The target is phosphoserine phosphatase 1 from Actinomycetota.

Target sequence: MNAVTRLTLVTHAITDAVQAARFPADEPLNALGRRAADRAAGLPCATHPDLIRLAPELRATETAAALRLPGEIDPALADLHHGRWAGTSMDTVPAEDLTAWLTDPEFRGHGGESLTDLLDRVRAWLDRTVEEPGRIVAVTHPAIARACVLIALDSPARSFWRLDIPPLSVTTLHHRGTGWTVRGTAREL

Starting minibinder: MSDKERFLRNFSRFVKKRGAQLLEKLKKSDGLSEEEKREKIEQFLEIMRLLYNYFGSAFNYDE

Predicted complex (target, then binder):
């Protein structure tokens, strides 16, 4: 009999950065995001979680509070680090750098994390998470959910850009001894 | 104006601006064949599509 880990990834609600096509800094939820999270608070996103982990960013912790998901901060759940681009609009980034970012999984020209760096961090987190059988909820970012799905499917890093994970959505993975299975993606709350 | 409409307007303006800049650069390029110019335009369009998917994910799900 194999222990089962049931991981529920909840993405943060909307911030002003989303509307403006800005790379996030540490913005709070905007009015739309707060209302959406409040409306979702009565809906179960996971049955009887044994553990709740929160990304460190304000948008994740505010979402968790609104959803009544008390948990501990886990730095491994932090968003993709955008380096010098954080807080800036995408239209301030030179075309060559945007191209490199979207086509080269090793790109670090912004001084932050490459996609490969992100995948390594998330793989290590998933490996530790398997050691905790039971129901785990993580309130985090679309980038983390994308990375988890890619790792579970053994997909090339470039497939990261082909996953559509909106704010305030649920992605579920199960581990049954030999690997992660994707149970669902991007179910809107 | 909804957040979706605001995003789409801003994104469309961005694509038009960057597209015009690319076309102006290509008109001044003496060393590129017409096929090479076409390839750069196709690459530009693909990059815009990936940016749209990344930044517009909050608004794509309802479709």
């Amino acid at each position: 009999m194999n222990a089962v880990t049931r991981l529920t990834l909840v993405t943060h609600a909307i911030t002003d950065a989303v509307q403006a096509a800005r790379f996030p800094a540490d913005e709070p939820l905007n009015a739309l995001g707060r209302r959406a999270a409040d409306r979702a608070a009565g809906l179960p996103c996971a049955t009887h979680p044994d553990l709740i982990r929160l990304a460190p960013e304000l948008r994740a912790t505010e979402t968790a509070a609104a959803l009544r998901l008390p948990g501990e901060i886990d730095p491994a759940l932090a968003d993709l680090h955008h380096g010098r681009w954080a807080g800036t609009s995408m239209d301030t980034v030179p075309a060559e750098d945007l191209t490199a970012w979207l086509t080269d999984p090793e790109f670090r020209g912004h001084g932050g994390e490459s996609l490969t760096d992100l995948l390594d961090r998330v793989r290590a987190w998933l490996d530790r998470t398997v050691e905790e059988p039971g129901r785990i909820v993580a309130v985090t970012h679309p980038a983390i959910a994308r990375a988890c799905v890619l790792i579970a499917l053994d997909s090339p890093a470039r497939s990261f850009w082909r996953l559509d994970i909106p704010p305030l959505s649920v992605t579920t993975l199960h581990h049954r001894g030999t690997g992660w299975t994707v149970r669902g993606t991007a179910r809107e709350l | 104006m909804s957040d979706k409409e605001r995003f789409l307007r801003n994104f469309s303006r961005f694509v038009k601006k960057r597209g015009a800049q690319l076309l102006e650069k290509l008109k001044k390029s003496d060393g590129l064949s017409e096929e090479e110019k076409r390839e750069k335009i196709e690459q530009f369009l693909e990059i815009m599509r990936l940016l749209y998917n990344y930044f517009g994910s909050a608004f794509n799900y309802d479709e």

All structures here are computed, and each verdict on binding is a prediction from the modeled interface, not a measurement.

## Candidate 1: E46Q + L51D

E46Q + L51D gives a large predicted loss against the starting design, our initial template. The binder's Leu51, on helix 2, normally rests against the target's Met90, Leu98 and Leu102, while binder Glu46 has no stable partner. The mutant cannot be placed reliably on the target, so there are no new contacts to read. Forcing a carboxylate into a hydrophobic patch is the likely problem, since it would shed water and get little back.

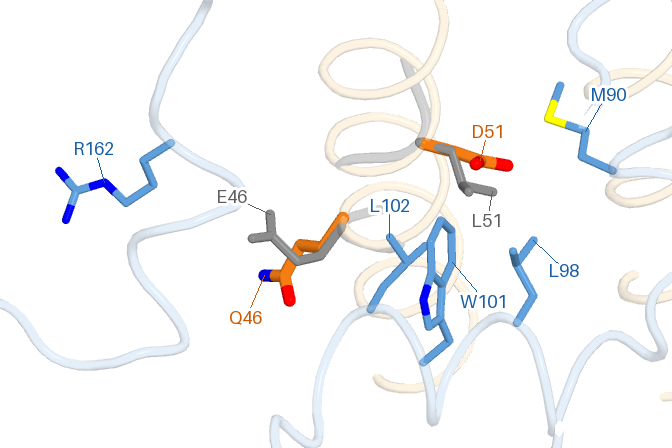
L51D and E46Q with target Met90, Leu98, Trp101, Leu102 and Arg162, showing old side chains in gray, new ones in orange and target residues in blue. Only one of the repeated predictions is pictured each time, with dashes for its possible hydrogen bonds; the text goes by what most predictions agree on, which may be fewer bonds.

## Candidate 2: E46A + L51Y

With E46A + L51Y, the design comes out far behind in the prediction. The same two binder positions change, and again no dependable bound arrangement emerges. Tyrosine keeps much of leucine's hydrophobic character, but its ring is longer, more rigid and tipped with a hydroxyl. The patch may demand the right shape too, though a contribution from position 46 cannot be excluded.

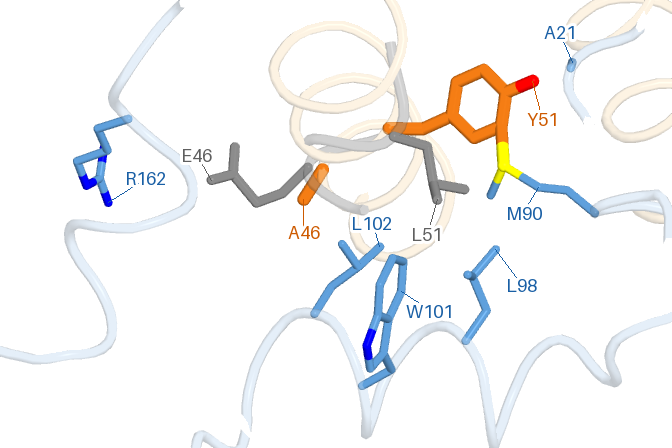
L51Y and E46A with target Ala21, Met90, Leu98, Trp101, Leu102 and Arg162.

## Candidate 3: R6K + L51Y

The predicted effect of R6K + L51Y is strongly negative. Binder position 6, on helix 1, only grazes target Gln19 with either side chain. Tyr51 keeps target Met90 but loses Leu98 and Leu102, and the binder's Phe11 and Phe14 also come away from Met90. With Glu46 intact this time, replacing Leu51 is the common thread in these losses. I infer that leucine fits the patch in a way that lets its neighbors settle too.

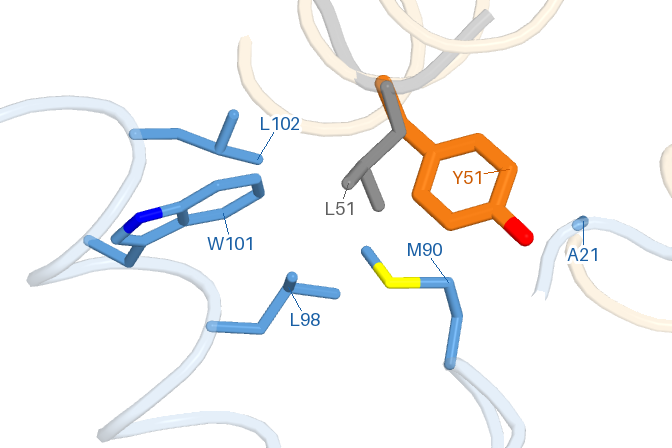
L51Y with target Ala21, Met90, Leu98, Trp101 and Leu102.

## Candidate 4: F11Y + N60K

F11Y + N60K leaves the prediction essentially unchanged. On helix 1, Tyr11 lies against target Met90 just as phenylalanine does. In the binder's tail, Lys60 turns a simple contact with target Asp164 into a salt bridge, but neighboring Tyr61 lets go of target Pro166 and Glu188. These changes may cancel, or the salt bridge may be worth little in competition with water.

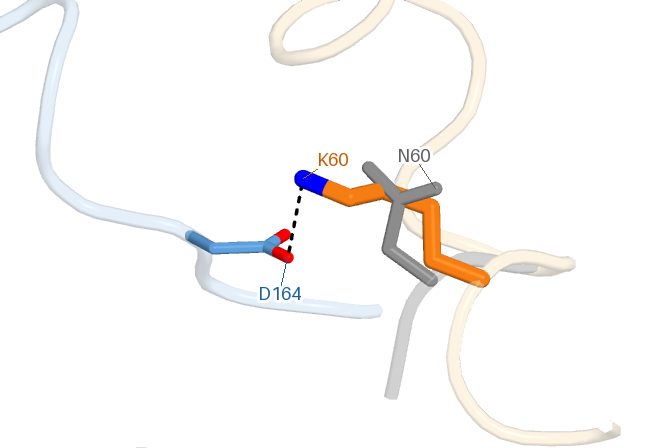
N60K with target Asp164.

## Candidate 5: R18Q + E46N

By the score, R18Q + E46N is inferior to the template. The binder's Arg18, on helix 1, hydrogen bonds to the backbone of target Asp91 and Val93. Gln18 gives up those bonds and simply touches target Ala95, while binder position 46 stays unengaged. The likely explanation is that arginine's length and multiple donors suit those backbone carbonyls better than a shorter, neutral amide does.

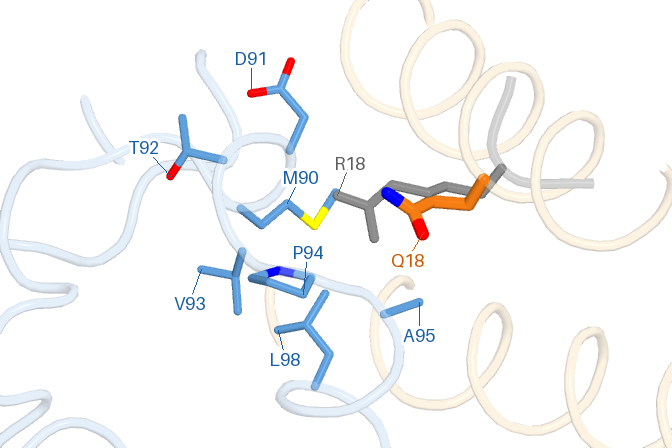
R18Q with target Met90, Asp91, Val93, Ala95 and Leu98.

## Candidate 6: R49D + N60D

R49D + N60D comes out level with the template in the prediction. Binder position 49, previously idle on helix 2, now forms a salt bridge with target Arg162. Meanwhile, Asp60 puts a negative charge beside target Asp164. Attraction may offset repulsion, but position 60 has now taken either charge without a clear effect, which suggests a forgiving site.

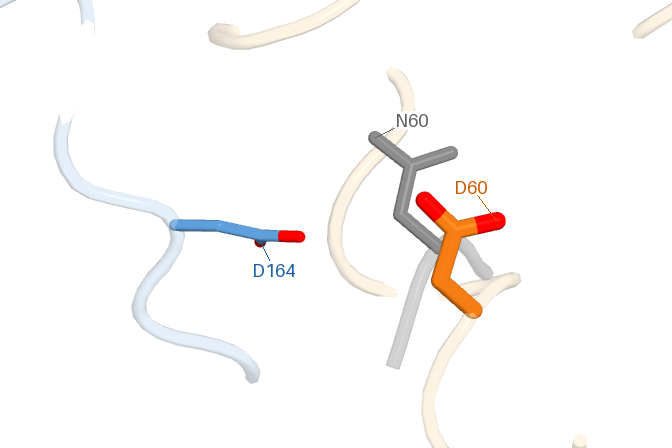
N60D with target Asp164.

## Candidate 7: I47N + L50R

I47N + L50R produces a predicted gain. Both positions are on binder helix 2, where Ile47 contacts target Thr99 and Leu102, and Leu50 contacts Leu102. Asn47 retains only Leu102, but Arg50 hydrogen bonds to that residue's backbone and lies against target Trp161. The binder's Ser57 also picks up target Pro166.

Arginine plausibly suits this edge of the hydrophobic patch because it can cover an aromatic surface while donating to a carbonyl. The mutations are not tested separately, so the credit belongs to the pair, and both go into the new template.

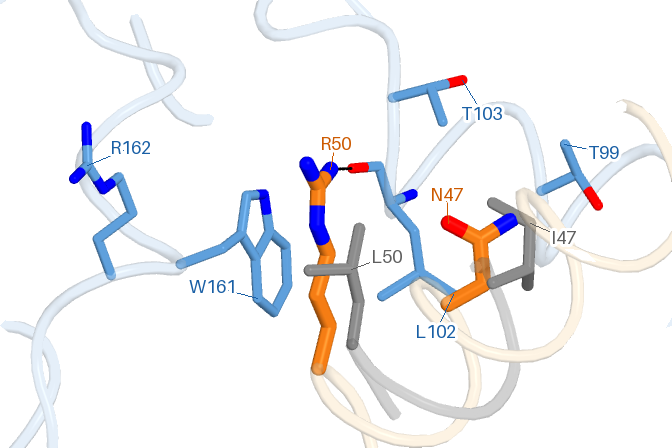
I47N and L50R with target Thr99, Leu102, Thr103, Trp161 and Arg162.

## Candidate 8: R18K + F55W

Against the new template, R18K + F55W is far inferior by the score. Lys18 keeps the backbone hydrogen bond to target Val93 but merely touches Asp91. On helix 2, the binder's Phe55 sits among target Ala21, Arg22, Phe23 and Met90. Trp55 loses Ala21, and nearby binder Ala58 comes off target Ile14. The larger ring may not seat properly, and lysine only partly imitates arginine, so either mutation could contribute.

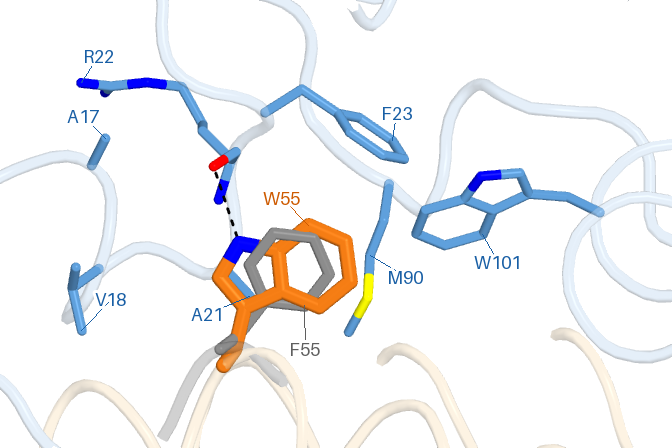
F55W with target Ala21, Arg22, Phe23, Met90 and Trp101.

## Candidate 9: R6K + R49D

The prediction is flat for R6K + R49D. The binder's Arg6 and Arg49 only brush target Gln19 and Trp161, respectively, and neither replacement finds a lasting partner. The salt bridge from Asp49 to target Arg162 does not recur on this template. Binder Asn53 and Tyr61 gain hydrogen bonds to the target backbone while Ser57 loses Pro166, with no evident net benefit.

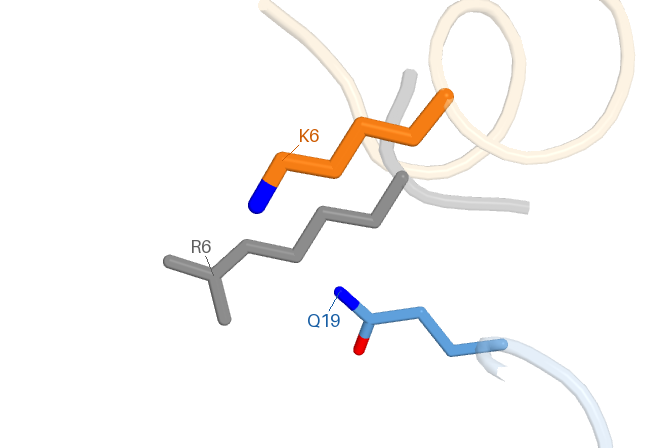
R6K with target Gln19.

## Candidate 10: R6K + Y61R

R6K + Y61R is neither superior nor inferior by the score. Lys6 again sits free of the target. The binder's Tyr61 has no consistent contact in this template, whereas Arg61 forms a salt bridge with target Glu188. Elsewhere, binder Phe14 loses target Leu98. As at position 60, an added charge pair in the tail brings no overall advantage, perhaps because a loop pays for being held in place.

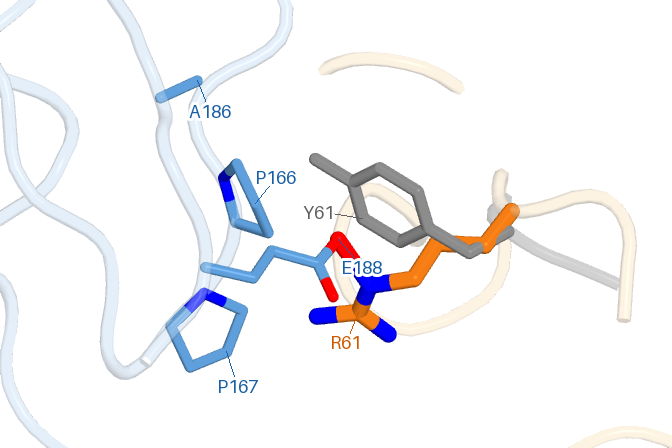
Y61R with target Pro166, Pro167, Ala186 and Glu188.

## Candidate 11: F11Y + Q43R

For F11Y + Q43R, the predicted effect is neutral. Tyr11 once more preserves the contact with target Met90, so the extra hydroxyl appears tolerated. On binder helix 2, Arg43 settles against target Thr103, which glutamine only skims, but makes no hydrogen bond or salt bridge. That extra contact seems too modest to matter.

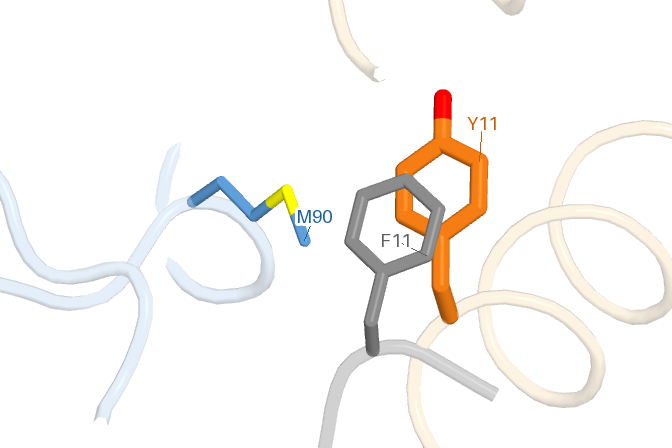
F11Y with target Met90.

## Candidate 12: F7R + R18G

F7R + R18G comes out behind in the prediction. On binder helix 1, Phe7 contacts target Gln19 and Ala21, and Arg7 keeps only Gln19. Gly18 has no side chain to reach the backbone of target Asp91 and Val93, and glycine also tends to destabilize helices. Binder Ala58 slips off target Ile14 and Pro167 as well. Every replacement of Arg18 so far accompanies a loss, which argues for keeping it, although each has a second mutation alongside.

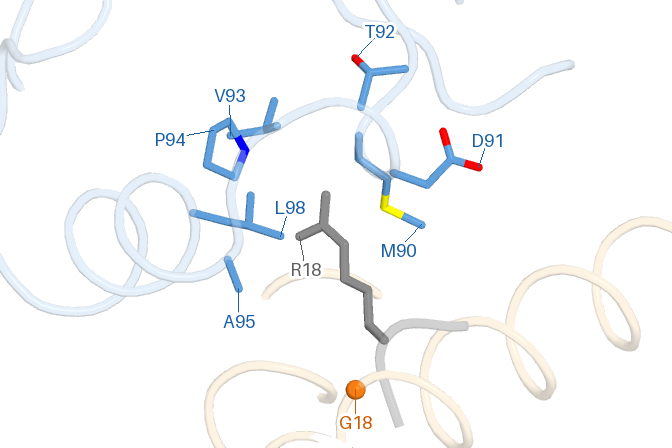
R18G with target Met90, Asp91, Val93, Ala95 and Leu98.

## Candidate 13: F11L + F55R

A large predicted loss follows from F11L + F55R. The binder's Leu11 no longer holds target Met90. Arg55 still touches target Ala21 and Met90 and hydrogen bonds to the backbone of Ala17 and Arg22, but it loses Phe23, and the binder shifts on the target. The new hydrogen bonds apparently cannot make up for the lost aromatic packing. Together with the tryptophan variant, this suggests that position 55 favors a phenyl-sized hydrophobe, though Leu11 may share the blame.

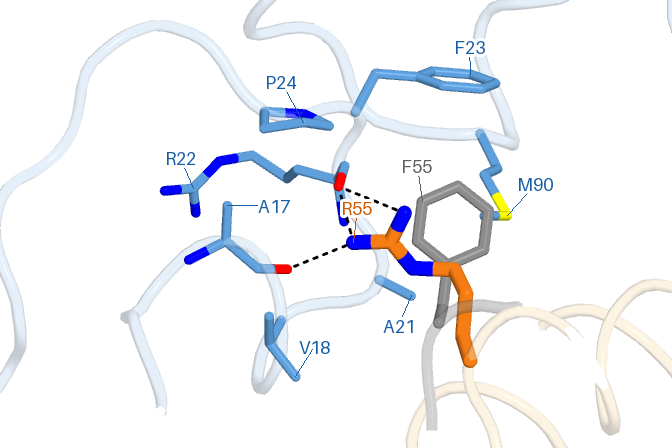
F55R with target Ala17, Ala21, Arg22, Phe23 and Met90.

## Candidate 14: R6K + R38Q

R6K + R38Q ties with the template in the prediction. Lys6 makes fuller contact with target Gln19 this time, while binder position 38, on helix 2, stays clear of the target as either residue. Lysine's contact comes and goes between candidates that fare alike, so position 6 probably contributes little.

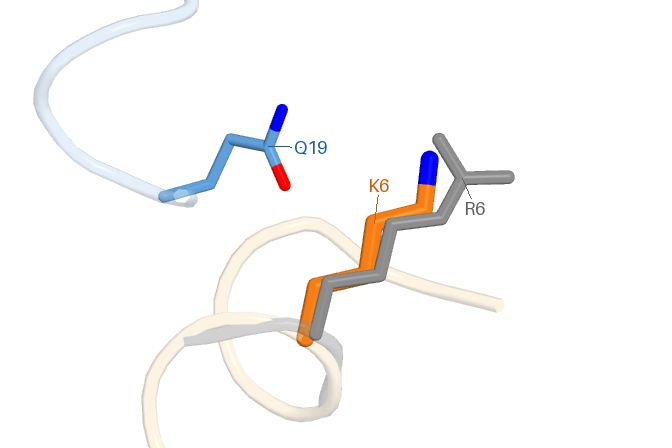
R6K with target Gln19.

## Candidate 15: D3M + N10H

D3M + N10H comes out ahead in the prediction. Near the start of binder helix 1, Met3 keeps aspartate's contacts with target Gln19 and Leu32 and adds Ile14. A flexible, nonpolar side chain should suit that isoleucine and leucine better than a carboxylate does. Further along, Asn10 only skirts target Gln19 and Ala20, whereas His10 rests against target Asp91 and hydrogen bonds to it. Binder Phe7 loses target Ala21 along the way. Either mutation could drive the gain, and both are carried into the template.

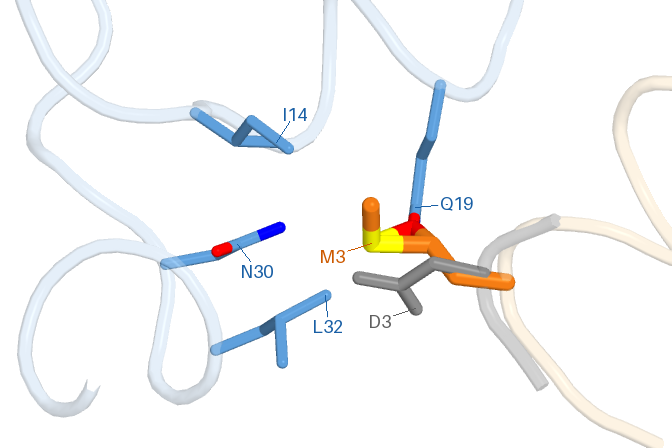
D3M with target Ile14, Gln19, Asn30 and Leu32.

## Candidate 16: R9E + K17E

R9E + K17E makes no appreciable difference to the prediction. Both positions are on binder helix 1, and neither engages the target before or after. Even reversing both charges is tolerated, presumably because these side chains face solvent. The template stays as it is.

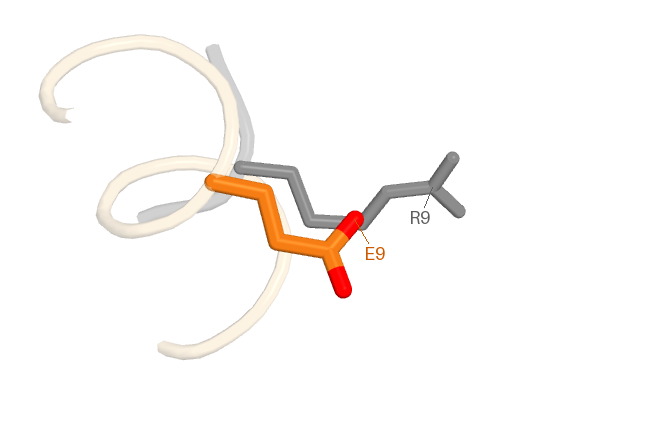
Close-up of R9E, with no target residue near enough to be drawn.

## What the predictions favor

The best design is candidate 15, which carries D3M + N10H + I47N + L50R. It is far superior to the starting design by the score, and its interface is modeled with confidence.

Final sequence: MSMKERFLRHFSRFVKKRGAQLLEKLKKSDGLSEEEKREKIEQFLENMRRLYNYFGSAFNYDE

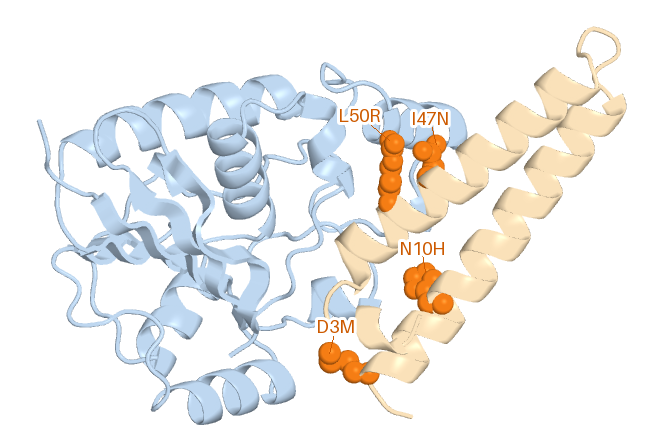
The final complex, with the target in pale blue, the binder in pale orange and side chains that differ from the start as orange spheres.

At the center, the predictions favor well-fitted hydrophobes around target Met90. That means leucine at binder position 51, against target Leu98 and Leu102, and phenylalanine at 55, against target Ala21 and Phe23. Position 11 accepts phenylalanine or tyrosine. The binder's Phe14 also covers Met90, and its Tyr54 hydrogen bonds to target His82 among Trp101, Phe160 and Trp161, though neither binder residue is mutated here.

Around that center, they favor arginines at binder positions 18 and 50 that reach the target backbone, with Asn47 accompanying Arg50. On helix 1, they favor methionine at 3, facing target Ile14 and Leu32, together with histidine at 10, facing target Asp91. All of this evidence comes from paired mutations, so individual contributions remain inferences.

The changes to avoid are charged or bulkier side chains at binder positions 51 and 55, and replacements of Arg18. Extra salt bridges from the tail and changes at peripheral positions 6, 9, 17, 38, 43 and 49 bring no predicted gain in the combinations tried.